The target was a bacterial protein of the DUF4411 family, and the sequence used may represent a single domain of it.

Target sequence: MDFRTPPASAIFPSLREVSAWASGQSYEPAAVSAFLQVADYYLVAQARARGDAVVTHEVPSQSARRIKIPDACIGLGIKCMTPYEMLRRERARFVLAAG

The binder was a nanobody (VHH) of 126 residues, numbered sequentially rather than by an antibody scheme.

Starting binder sequence: EVQLVESGGGLVQAGDSLRLSCTASGRTSGIKLMAWFRQAPGKEREFVSVIIPAYGPADYADSVRGRFSISADSAKNTVYLQMNSLKPEDTAVYYCAVGNSLLLWDPRSPSEYAHWGQGTQVTVSS

Backbone model:
Amino acid sequence: MDFRTPPASAIFPSLREVSAWASGQSYEPAAVSAFLQVADYYLVAQARARGDAVVTHEVPSQSARRIKIPDACIGLGIKCMTPYEMLRRERARFVLAAG
Amino acid sequence: EVQLVESGGGLVQAGDSLRLSCTASGRTSGIKLMAWFRQAPGKEREFVSVIIPAYGPADYADSVRGRFSISADSAKNTVYLQMNSLKPEDTAVYYCAVGNSLLLWDPRSPSEYAHWGQGTQVTVSS
């Protein structure tokens, strides 16, 4: 049994919270819409629901036209690190982001 | 338009197993959620199980947790419901439903789902 994957009902509050965060920022509507359509959105929501850190190669965006994984993590208080940082720090469980 | 076809219903005895299938066809690219609901005579339609096919997380009504298992084959746009240790109380018409968004108020509510199948009868005799 894998306790690390939350049930679908536990994810939905997190999905709503991440969506509300994205919509409440100063991103262009197209950027919000694009973000909500991709796996990155689900990954951030899952990490939030589980209390996990997110591992990604991405760097924060300087643009209102794109929401990247580190942007969402920073805005939502989710710990976010590179694969290099993860290997240096600890064996704690992380969710690996595509990116 | 999305069309949903359920199959696998039937008459079984208490303690038996049964596997339901539901295949979506038509404009399936927007499907984000697949779920099973059921309706017994004289009762309201109730939630049974849901899955997010692209990622795998699933959930269950308390009355079926541990006995029923939902799974999906995203390549075939098909959701399955494996029903083990069936009880007379499981007798109902089972409906497949799909949702086009992960932004739901309540994934257990029938009102959250855009498209429904015609249902398949499951009857569990004692």
């Amino acid at each position: 049994m894998d306790f690390r994957t939350p049930p679908a009902s536990a994810i939905f509050p997190s999905l709503r919270e991440v969506s509300a965060w994205a919509s409440g920022q100063s991103y262009e509507p197209a950027a919000v819409s694009a973000f909500l359509q991709v796996a990155d959105y689900y990954l951030v929501a899952q990490a939030r629901a589980r209390g996990d850190a997110v591992v990604t190669h991405e760097v924060p965006s300087q643009s209102a036209r794109r929401i990247k994984i580190p942007d969402a993590c920073i805005g939502l208080g989710i710990k976010c690190m590179t694969p290099y940082e993860m290997l240096r720090r600890e064996r704690a469980r992380f969710v690996l982001a595509a990116g | 338009e999305v069309q949903l076809v359920e199959s696998g219903g039937g008459l079984v005895q208490a303690g038996d197993s049964l596997r339901l299938s539901c295949t979506a066809s038509g404009r399936t690219s927007g499907i984000k959620l697949m779920a099973w609901f059921r309706q017994a005579p004289g009762k309201e339609r109730e939630f049974v199980s849901v899955i997010i096919p692209a990622y795998g997380p699933a959930d269950y009504a308390d009355s079926v947790r541990g006995r029923f298992s939902i799974s999906a084959d995203s390549a075939k746009n098909t959701v399955y419901l494996q029903m083990n240790s069936l009880k007379p109380e499981d007798t109902a018409v089972y409906y497949c439903a799909v949702g086009n968004s992960l932004l739901l108020w309540d994934p257990r509510s029938p009102s959250e789902y855009a498209h429904w199948g015609q249902g398949t009868q499951v009857t569990v005799s004692s």

The site on the target comprised loop residues T5, P6 and P7 and two groups of helical residues, lying between A8 and S19 and between L36 and L43. All structures and outcomes described here were computed rather than measured and may not reflect real binding. The starting design could not be placed reliably on the target. Each mutant was made from, and compared with, the best design so far.

L33→W (CDR1), D59→Q (CDR2) and L103→M (CDR3) in the binder were predicted to weaken binding to the target. These mutations enlarged one hydrophobic side chain, removed a negative charge and replaced a branched chain with a flexible one. Neither parent nor mutant had a dependable binding mode, so contacts could not explain the decline. The starting design was retained.

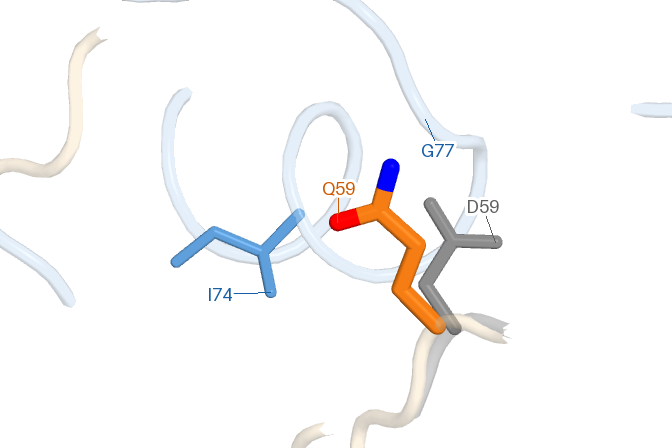
D59→Q near target I74 and G77, with the old binder laid onto the new pose; in the close-ups, old side chains are gray, new ones orange and target residues blue. The close-ups each come from a single predicted structure, whose polar contacts are dashed; the description keeps to bonds found in a majority of the models.

As a result of P57→I and D59→W, both in CDR2 of the binder, predicted affinity decreased. The mutant exchanged a rigid proline and an acidic residue for two bulky hydrophobic side chains. Its position on the target remained uncertain, and the added nonpolar surface could not be tied to any contact.

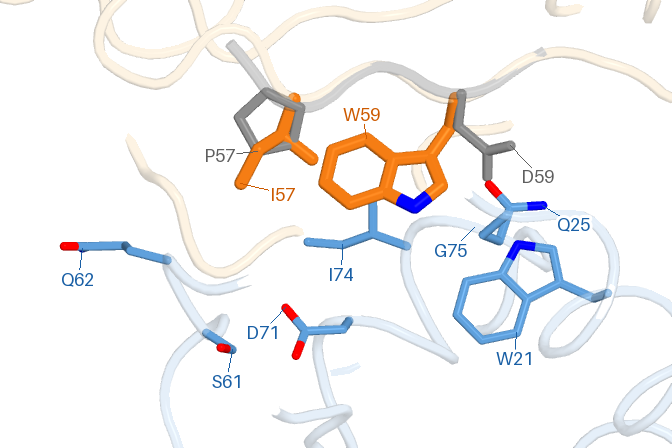
D59→W and P57→I with target W21, Q25, D71 and I74, the old binder laid onto the new pose.

Binding was evaluated for Y55→R (CDR2) and P107→L (CDR3), which were predicted to hurt it. An aromatic ring gave way to a long, positively charged side chain, and proline to a more flexible aliphatic residue. Again no reliable complex emerged from which to infer a cause.

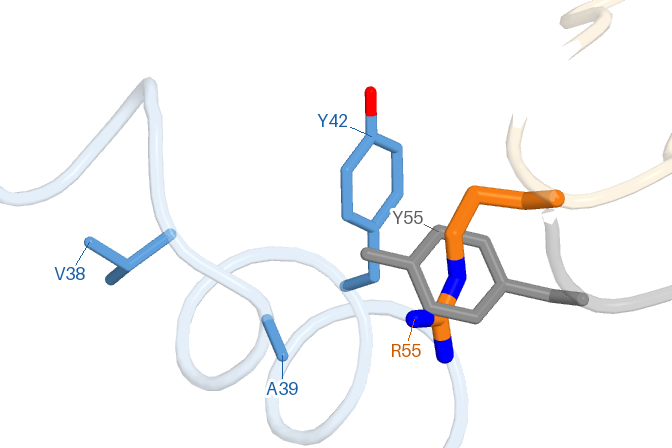
Y55→R beside target V38, A39 and Y42.

L33→R, A58→P and D59→L in the binder were expected to weaken binding. They raised the net charge and, at CDR2 position 58, removed a backbone NH that could donate a hydrogen bond. With the binding mode still undefined, none of these effects could be singled out, and the starting design remained the best so far.

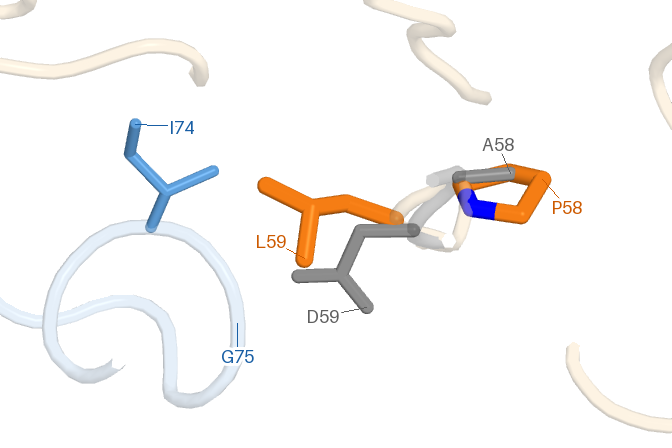
D59→L and A58→P near target I74 and G75, with the old binder laid onto the new pose.

As a result of Y55→F, L104→I and P107→Y, predicted affinity increased sharply, and a defined complex appeared. In CDR2, binder F55 lay against target A39 and Y42. In CDR3, binder I104 met target F12 and hydrogen-bonded through its backbone to target R16, while binder Y107 covered target A8 and F12.

The two rings and the branched aliphatic chain plausibly suited these largely nonpolar helical surfaces, although their separate contributions were not resolved. All three mutations were carried forward in the new best design so far.

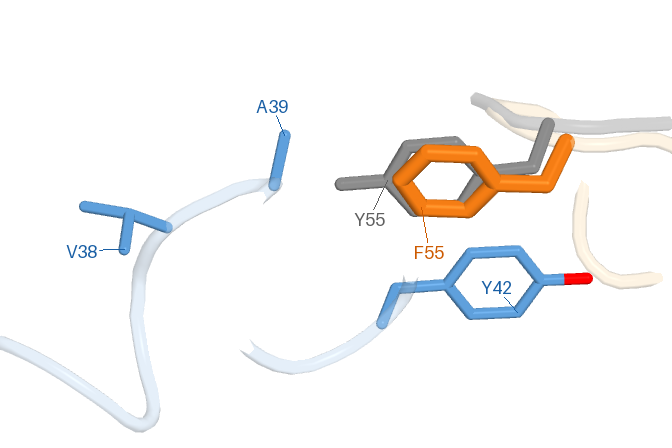
Y55→F beside target V38, A39 and Y42.

Binding was evaluated for L102→G, L103→S and Y107→G, all in CDR3, which hurt predicted binding severely. In the parent, binder L102 had rested against target F12 and L15, binder L103 against target Y41, and binder Y107 against target A8 and F12. The mutant could no longer be placed reliably, probably because glycine and serine stripped away much of the loop's hydrophobic surface and left it more flexible.

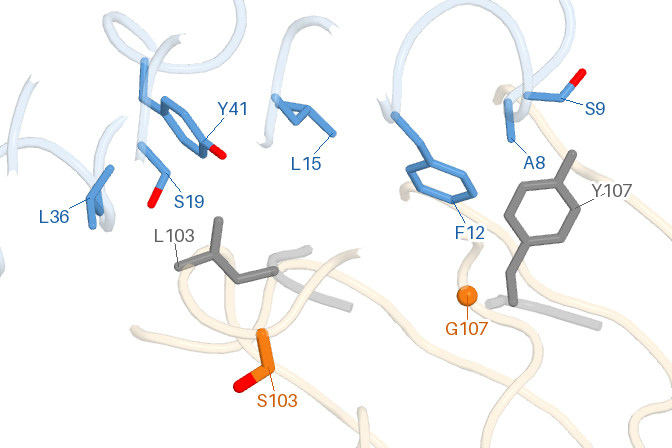
Y107→G and L103→S with target A8, F12, L15, L36 and Y41.

F55→M and I104→M in the binder were predicted to weaken binding greatly. Binder F55 had engaged target A39 and Y42, and binder I104 had engaged target F12 and R16, but the mutant had no well-defined pose. Methionine is hydrophobic too, which suggested that the shape or rigidity of the side chain mattered at one or both positions.

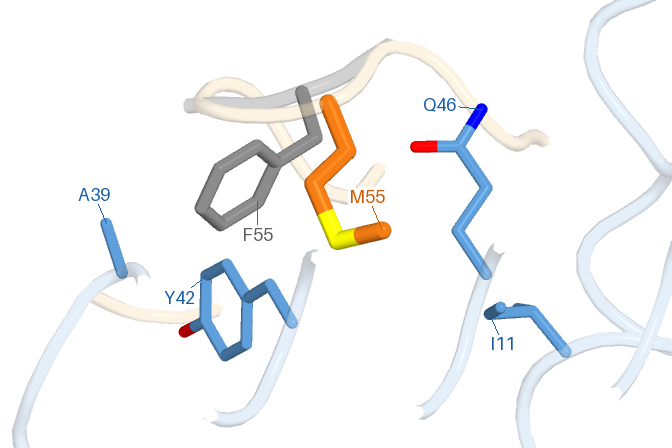
F55→M with target I11, A39, Y42 and Q46.

As a result of L103→G, I104→L and Y107→S, modelled affinity decreased. The earlier packing against target A8, F12 and Y41 gave way to glancing contacts: binder G103 with target S19, L36 and Y41, binder L104 with target R16, and binder S107 with target F12.

The pose also shifted. Binder V50 and D59 moved onto target F12, and the backbone of binder L102 bonded to target Y41. However, binder L33 lost target F12, binder F55 lost target A39, and the main-chain hydrogen bond between binder A58 and target A8 broke. Reducing the bulk of CDR3 thus appeared to unsettle the other loops.

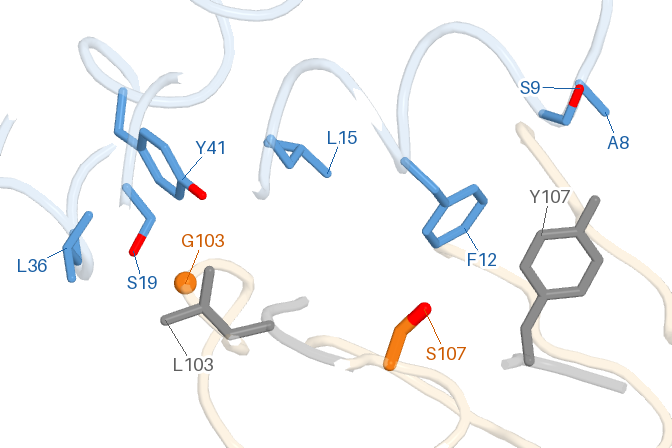
L103→G and Y107→S with target A8, F12, L15, L36 and Y41.

Binding was evaluated for D59→N and L102→I, which were predicted to hurt it. Binder D59 had only skirted target A8 and S9, whereas binder L102 had sat against target F12 and L15. The mutant adopted a different pose, in which binder N59 hydrogen-bonded to the backbone of target I74 and binder I102 grazed target E85. Isoleucine branches closer to the backbone than leucine and may have fitted the original site less well, but the loss of charge at position 59 could also have contributed.

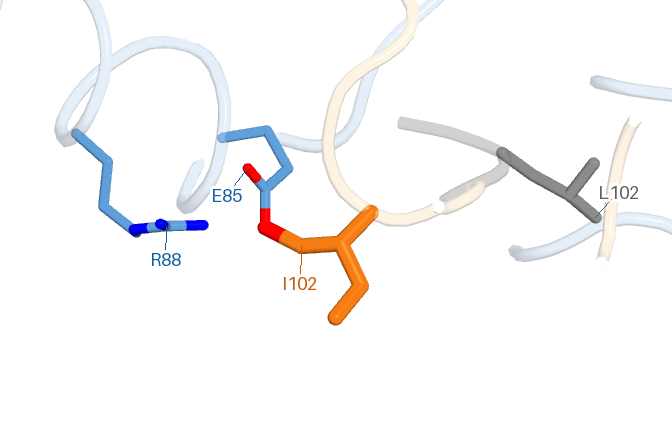
L102→I near target E85 and R88, with the old binder laid onto the new pose.

L33→W and L103→V in the binder were expected to weaken binding markedly. The two leucines had contacted target F12 and Y41, respectively, and the mutant lacked a dependable pose. Tryptophan may have crowded F12, which several binder side chains already surrounded, or the early branch of valine may have been awkward beside Y41.

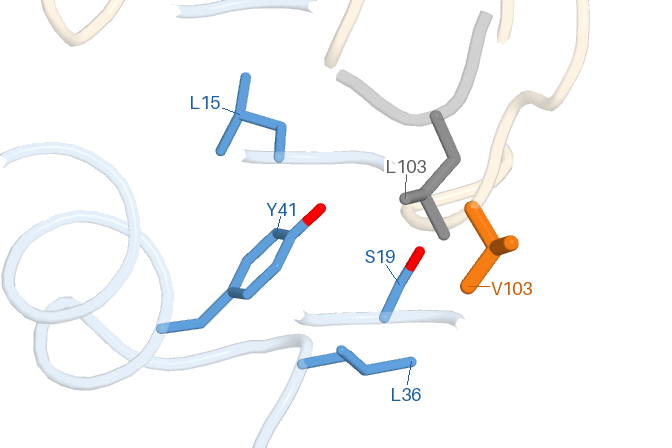
L103→V with target L15, S19, L36 and Y41.

As a result of A58→V, I104→T and Y107→W, predicted affinity fell steeply. The parent's main-chain bond from binder A58 to target A8 could no longer be established, nor could the contacts of binder I104 and Y107, because the pose became uncertain. Valine could in principle have made the same main-chain bond. The likelier causes lay around target F12, where threonine introduced a polar hydroxyl and tryptophan a larger ring.

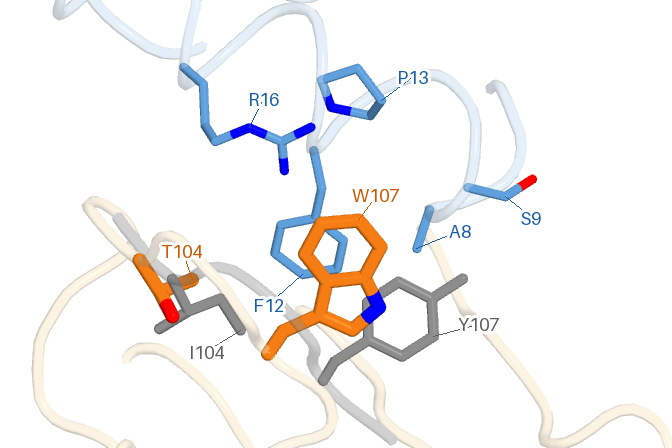
Y107→W and I104→T with target A8, S9, F12, P13 and R16.

Binding was evaluated for P57→Y and L102→W, which were predicted to hurt it badly. Binder P57 had nestled among target T5, I11 and Y42, and binder L102 against target F12 and L15. With large aromatic residues in both places, no reliable complex formed, suggesting that at least one of these sites lacked room.

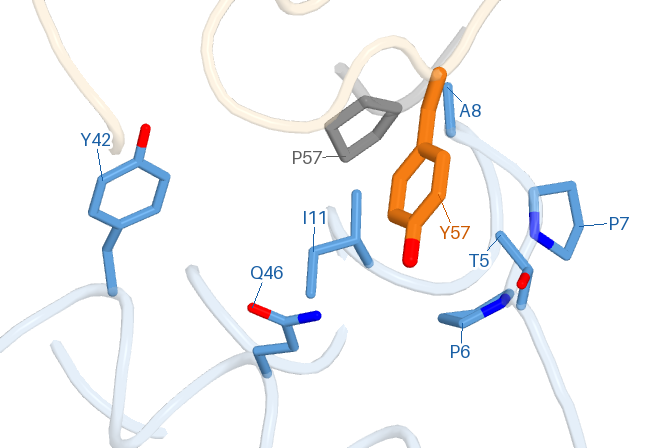
P57→Y with target T5, P6, P7, I11 and Y42.

P57→L and L103→V in the binder were predicted to weaken binding substantially. The pose was again undefined, leaving no dependable counterpart to the contacts of binder P57 with target T5, I11 and Y42, or of binder L103 with target Y41. Leucine may have been too large at position 57. However, L103→V had now accompanied two large predicted losses and could equally have been responsible.

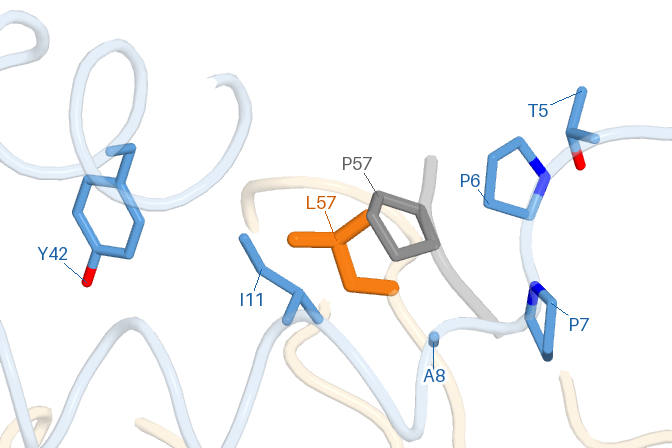
P57→L with target T5, P6, P7, I11 and Y42.

As a result of P57→S and L103→A, predicted affinity increased. In place of proline's nonpolar contacts, binder S57 hydrogen-bonded to the backbone of target P6 and to target Y42. Binder A103 kept the contact with target Y41 and added one with target L36. Elsewhere, binder K32 bonded to the backbone of target Q37, binder I52 met target Y42, and the backbone of binder F55 bonded to target T5, although binder I104 lost its bond to target R16.

The smaller side chains may have let the loops settle closer, with serine satisfying polar groups that proline could not. Neither mutation was tested alone, and both were carried forward in the new best design so far.

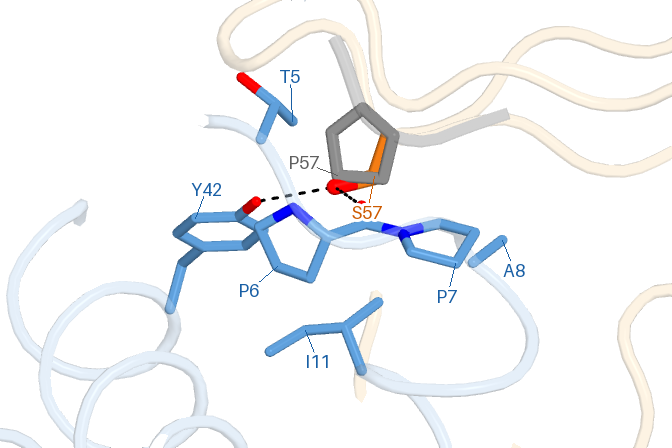
P57→S with target T5, P6, P7, I11 and Y42.

Binding was evaluated for A58→I and W105→E, which were predicted to help it. Binder I58 preserved the main-chain hydrogen bond to target A8. In CDR3, binder E105 kept the backbone bond to target R16 but gave up the packing that tryptophan had made against it. A negative charge near arginine may have been favorable, but no salt bridge was identified, and the contacts did not account for the gain. This mutant became the best design so far.

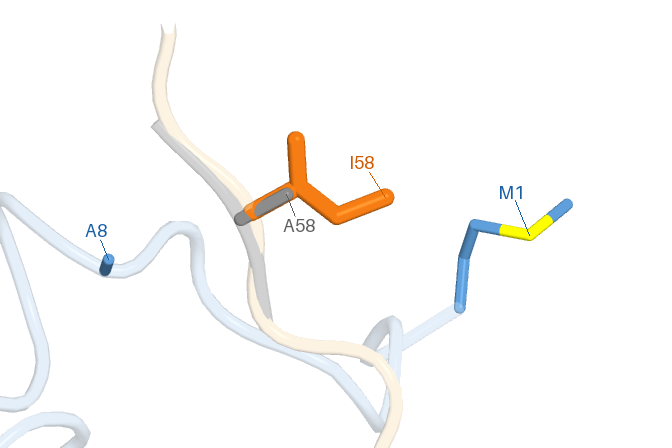
A58→I beside target M1 and A8.

V50→A, F55→V and A103→Q in the binder were expected to weaken binding considerably. Binder position 50 lost its marginal contact with target A8. Binder V55 touched target Y42 and Q46 but lacked the parent's contact with A39 and backbone bond to T5, while binder Q103 exchanged packing against target L36 and Y41 for a hydrogen bond to Y41.

Binder A54 gained contact with target Y42, but binder I52 and S57 lost their interactions with it, and binder K32 lost its bond to target Q37. The new contacts apparently did not compensate for the disrupted fit.

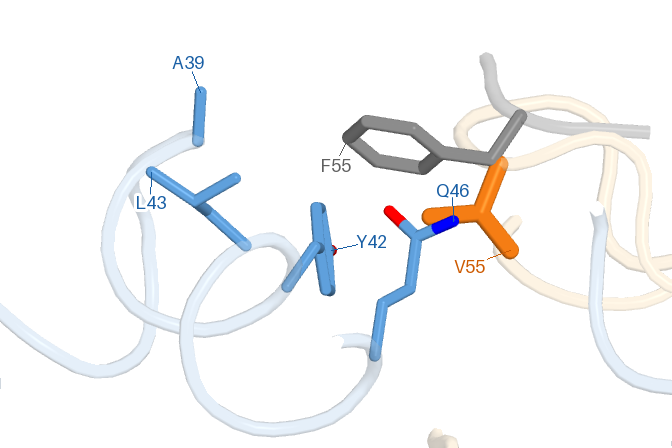
F55→V with target A39, Y42, L43 and Q46.

As a result of L33→Q, F55→I and Y107→F, computed affinity dropped sharply. Polar binder Q33 only brushed target F12, against which leucine had packed. Binder I55 retained target Y42 but not A39 or T5. Binder F107 still covered target A8, S9 and F12 but, lacking a hydroxyl, lost the hydrogen bond that tyrosine had been making to the S9 backbone.

Binder D59 formed hydrogen bonds to target S9 instead, and binder A103 lost target L36. As in the mutant containing F55→V, binder A54 moved against target Y42 while binder I52 and S57 disengaged. This repetition suggested that the ring at position 55 helped to hold CDR2 in place.

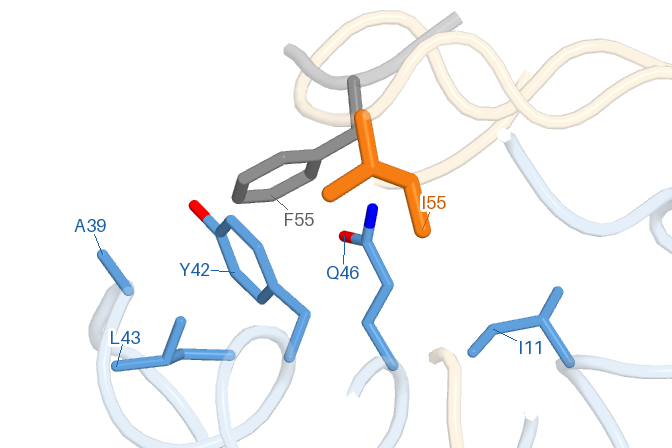
F55→I with target I11, A39, Y42, L43 and Q46.

Binding was evaluated for G56→T, S57→R and L102→V, which hurt predicted binding severely. Binder G56 had lightly touched target T5, binder S57 had bonded to target P6 and Y42, and binder L102 had met target F12 and L15. The mutant could not be positioned reliably. Threonine may have strained the CDR2 backbone, arginine may have overfilled the serine's site, and valine may have been too short for the leucine's contacts.

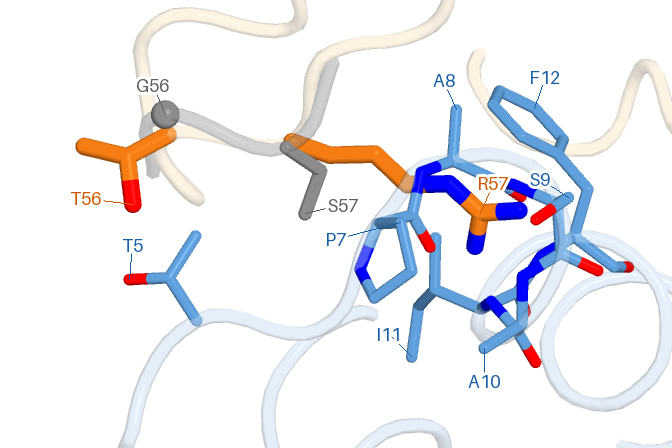
S57→R and G56→T with target T5, P7, A8 and I11, the mutant laid onto the earlier design's pose.

M34→V, F55→Y and S57→P in the binder were predicted to weaken binding greatly, and the pose became uncertain. Binder M34, in CDR1, had made no consistent target contact, so any effect there was probably indirect. The other two mutations restored starting residues, adding a hydroxyl to the ring beside target A39 and Y42 and removing the serine that bonded to target P6 and Y42. Proline had been compatible with a defined complex earlier, which cast more suspicion on F55→Y or M34→V.

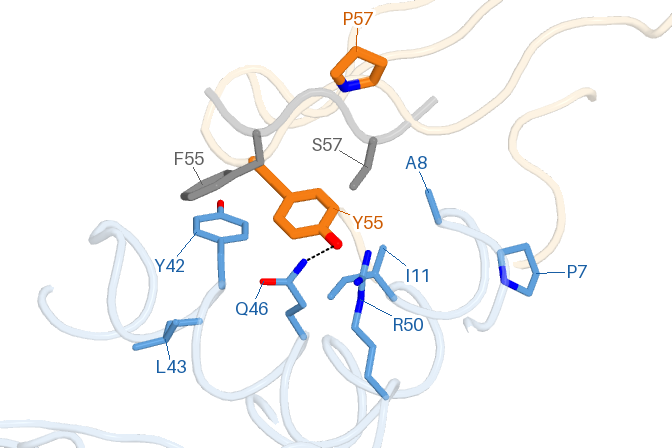
F55→Y and S57→P with target P7, A8, I11, Y42 and L43.

The best design overall was the mutant that introduced A58→I and W105→E, which also carried Y55→F, P57→S, L103→A, L104→I and P107→Y. It was predicted to bind far better than the starting design, although confidence in its modelled interface was only moderate.

Final binder sequence: EVQLVESGGGLVQAGDSLRLSCTASGRTSGIKLMAWFRQAPGKEREFVSVIIPAFGSIDYADSVRGRFSISADSAKNTVYLQMNSLKPEDTAVYYCAVGNSLAIEDYRSPSEYAHWGQGTQVTVSS

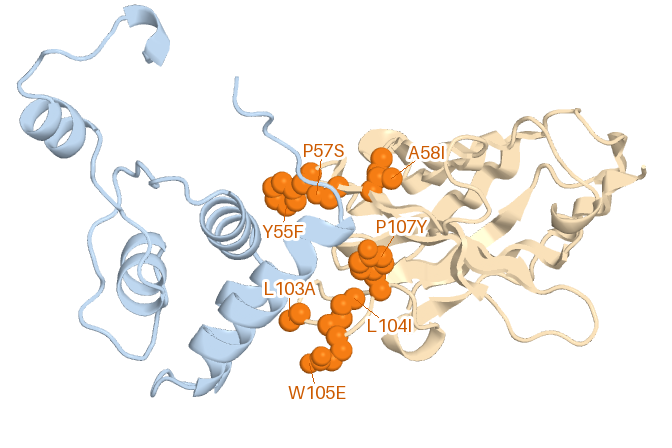
The whole final complex, with the target in pale blue, the binder in pale orange and side chains differing from the start as orange spheres.

The predictions favored a binder that enclosed target F12 with nonpolar side chains: L33, I52, I104, Y107 and L102, the last also reaching target L15. Around target Y42, they favored binder I52, a phenylalanine at position 55 that also met target A39, and a small hydrogen-bonding residue, serine, at position 57. Alanine at binder position 103 suited target L36 and Y41. Hydrogen bonds involving backbone atoms completed the interface, linking binder K32, F55, S57, I58, E105 and Y107 to target Q37, T5, P6, A8, R16 and S9, respectively.

The predictions disfavored replacing binder F55, placing large residues at position 57, and introducing polar or very small residues at the positions surrounding target F12. Tryptophan at binder positions 33, 102 or 107 and valine at 103 also accompanied predicted losses. Because every mutant combined mutations, these preferences remained inferences, but together they pointed to close shape matching rather than added hydrophobic bulk.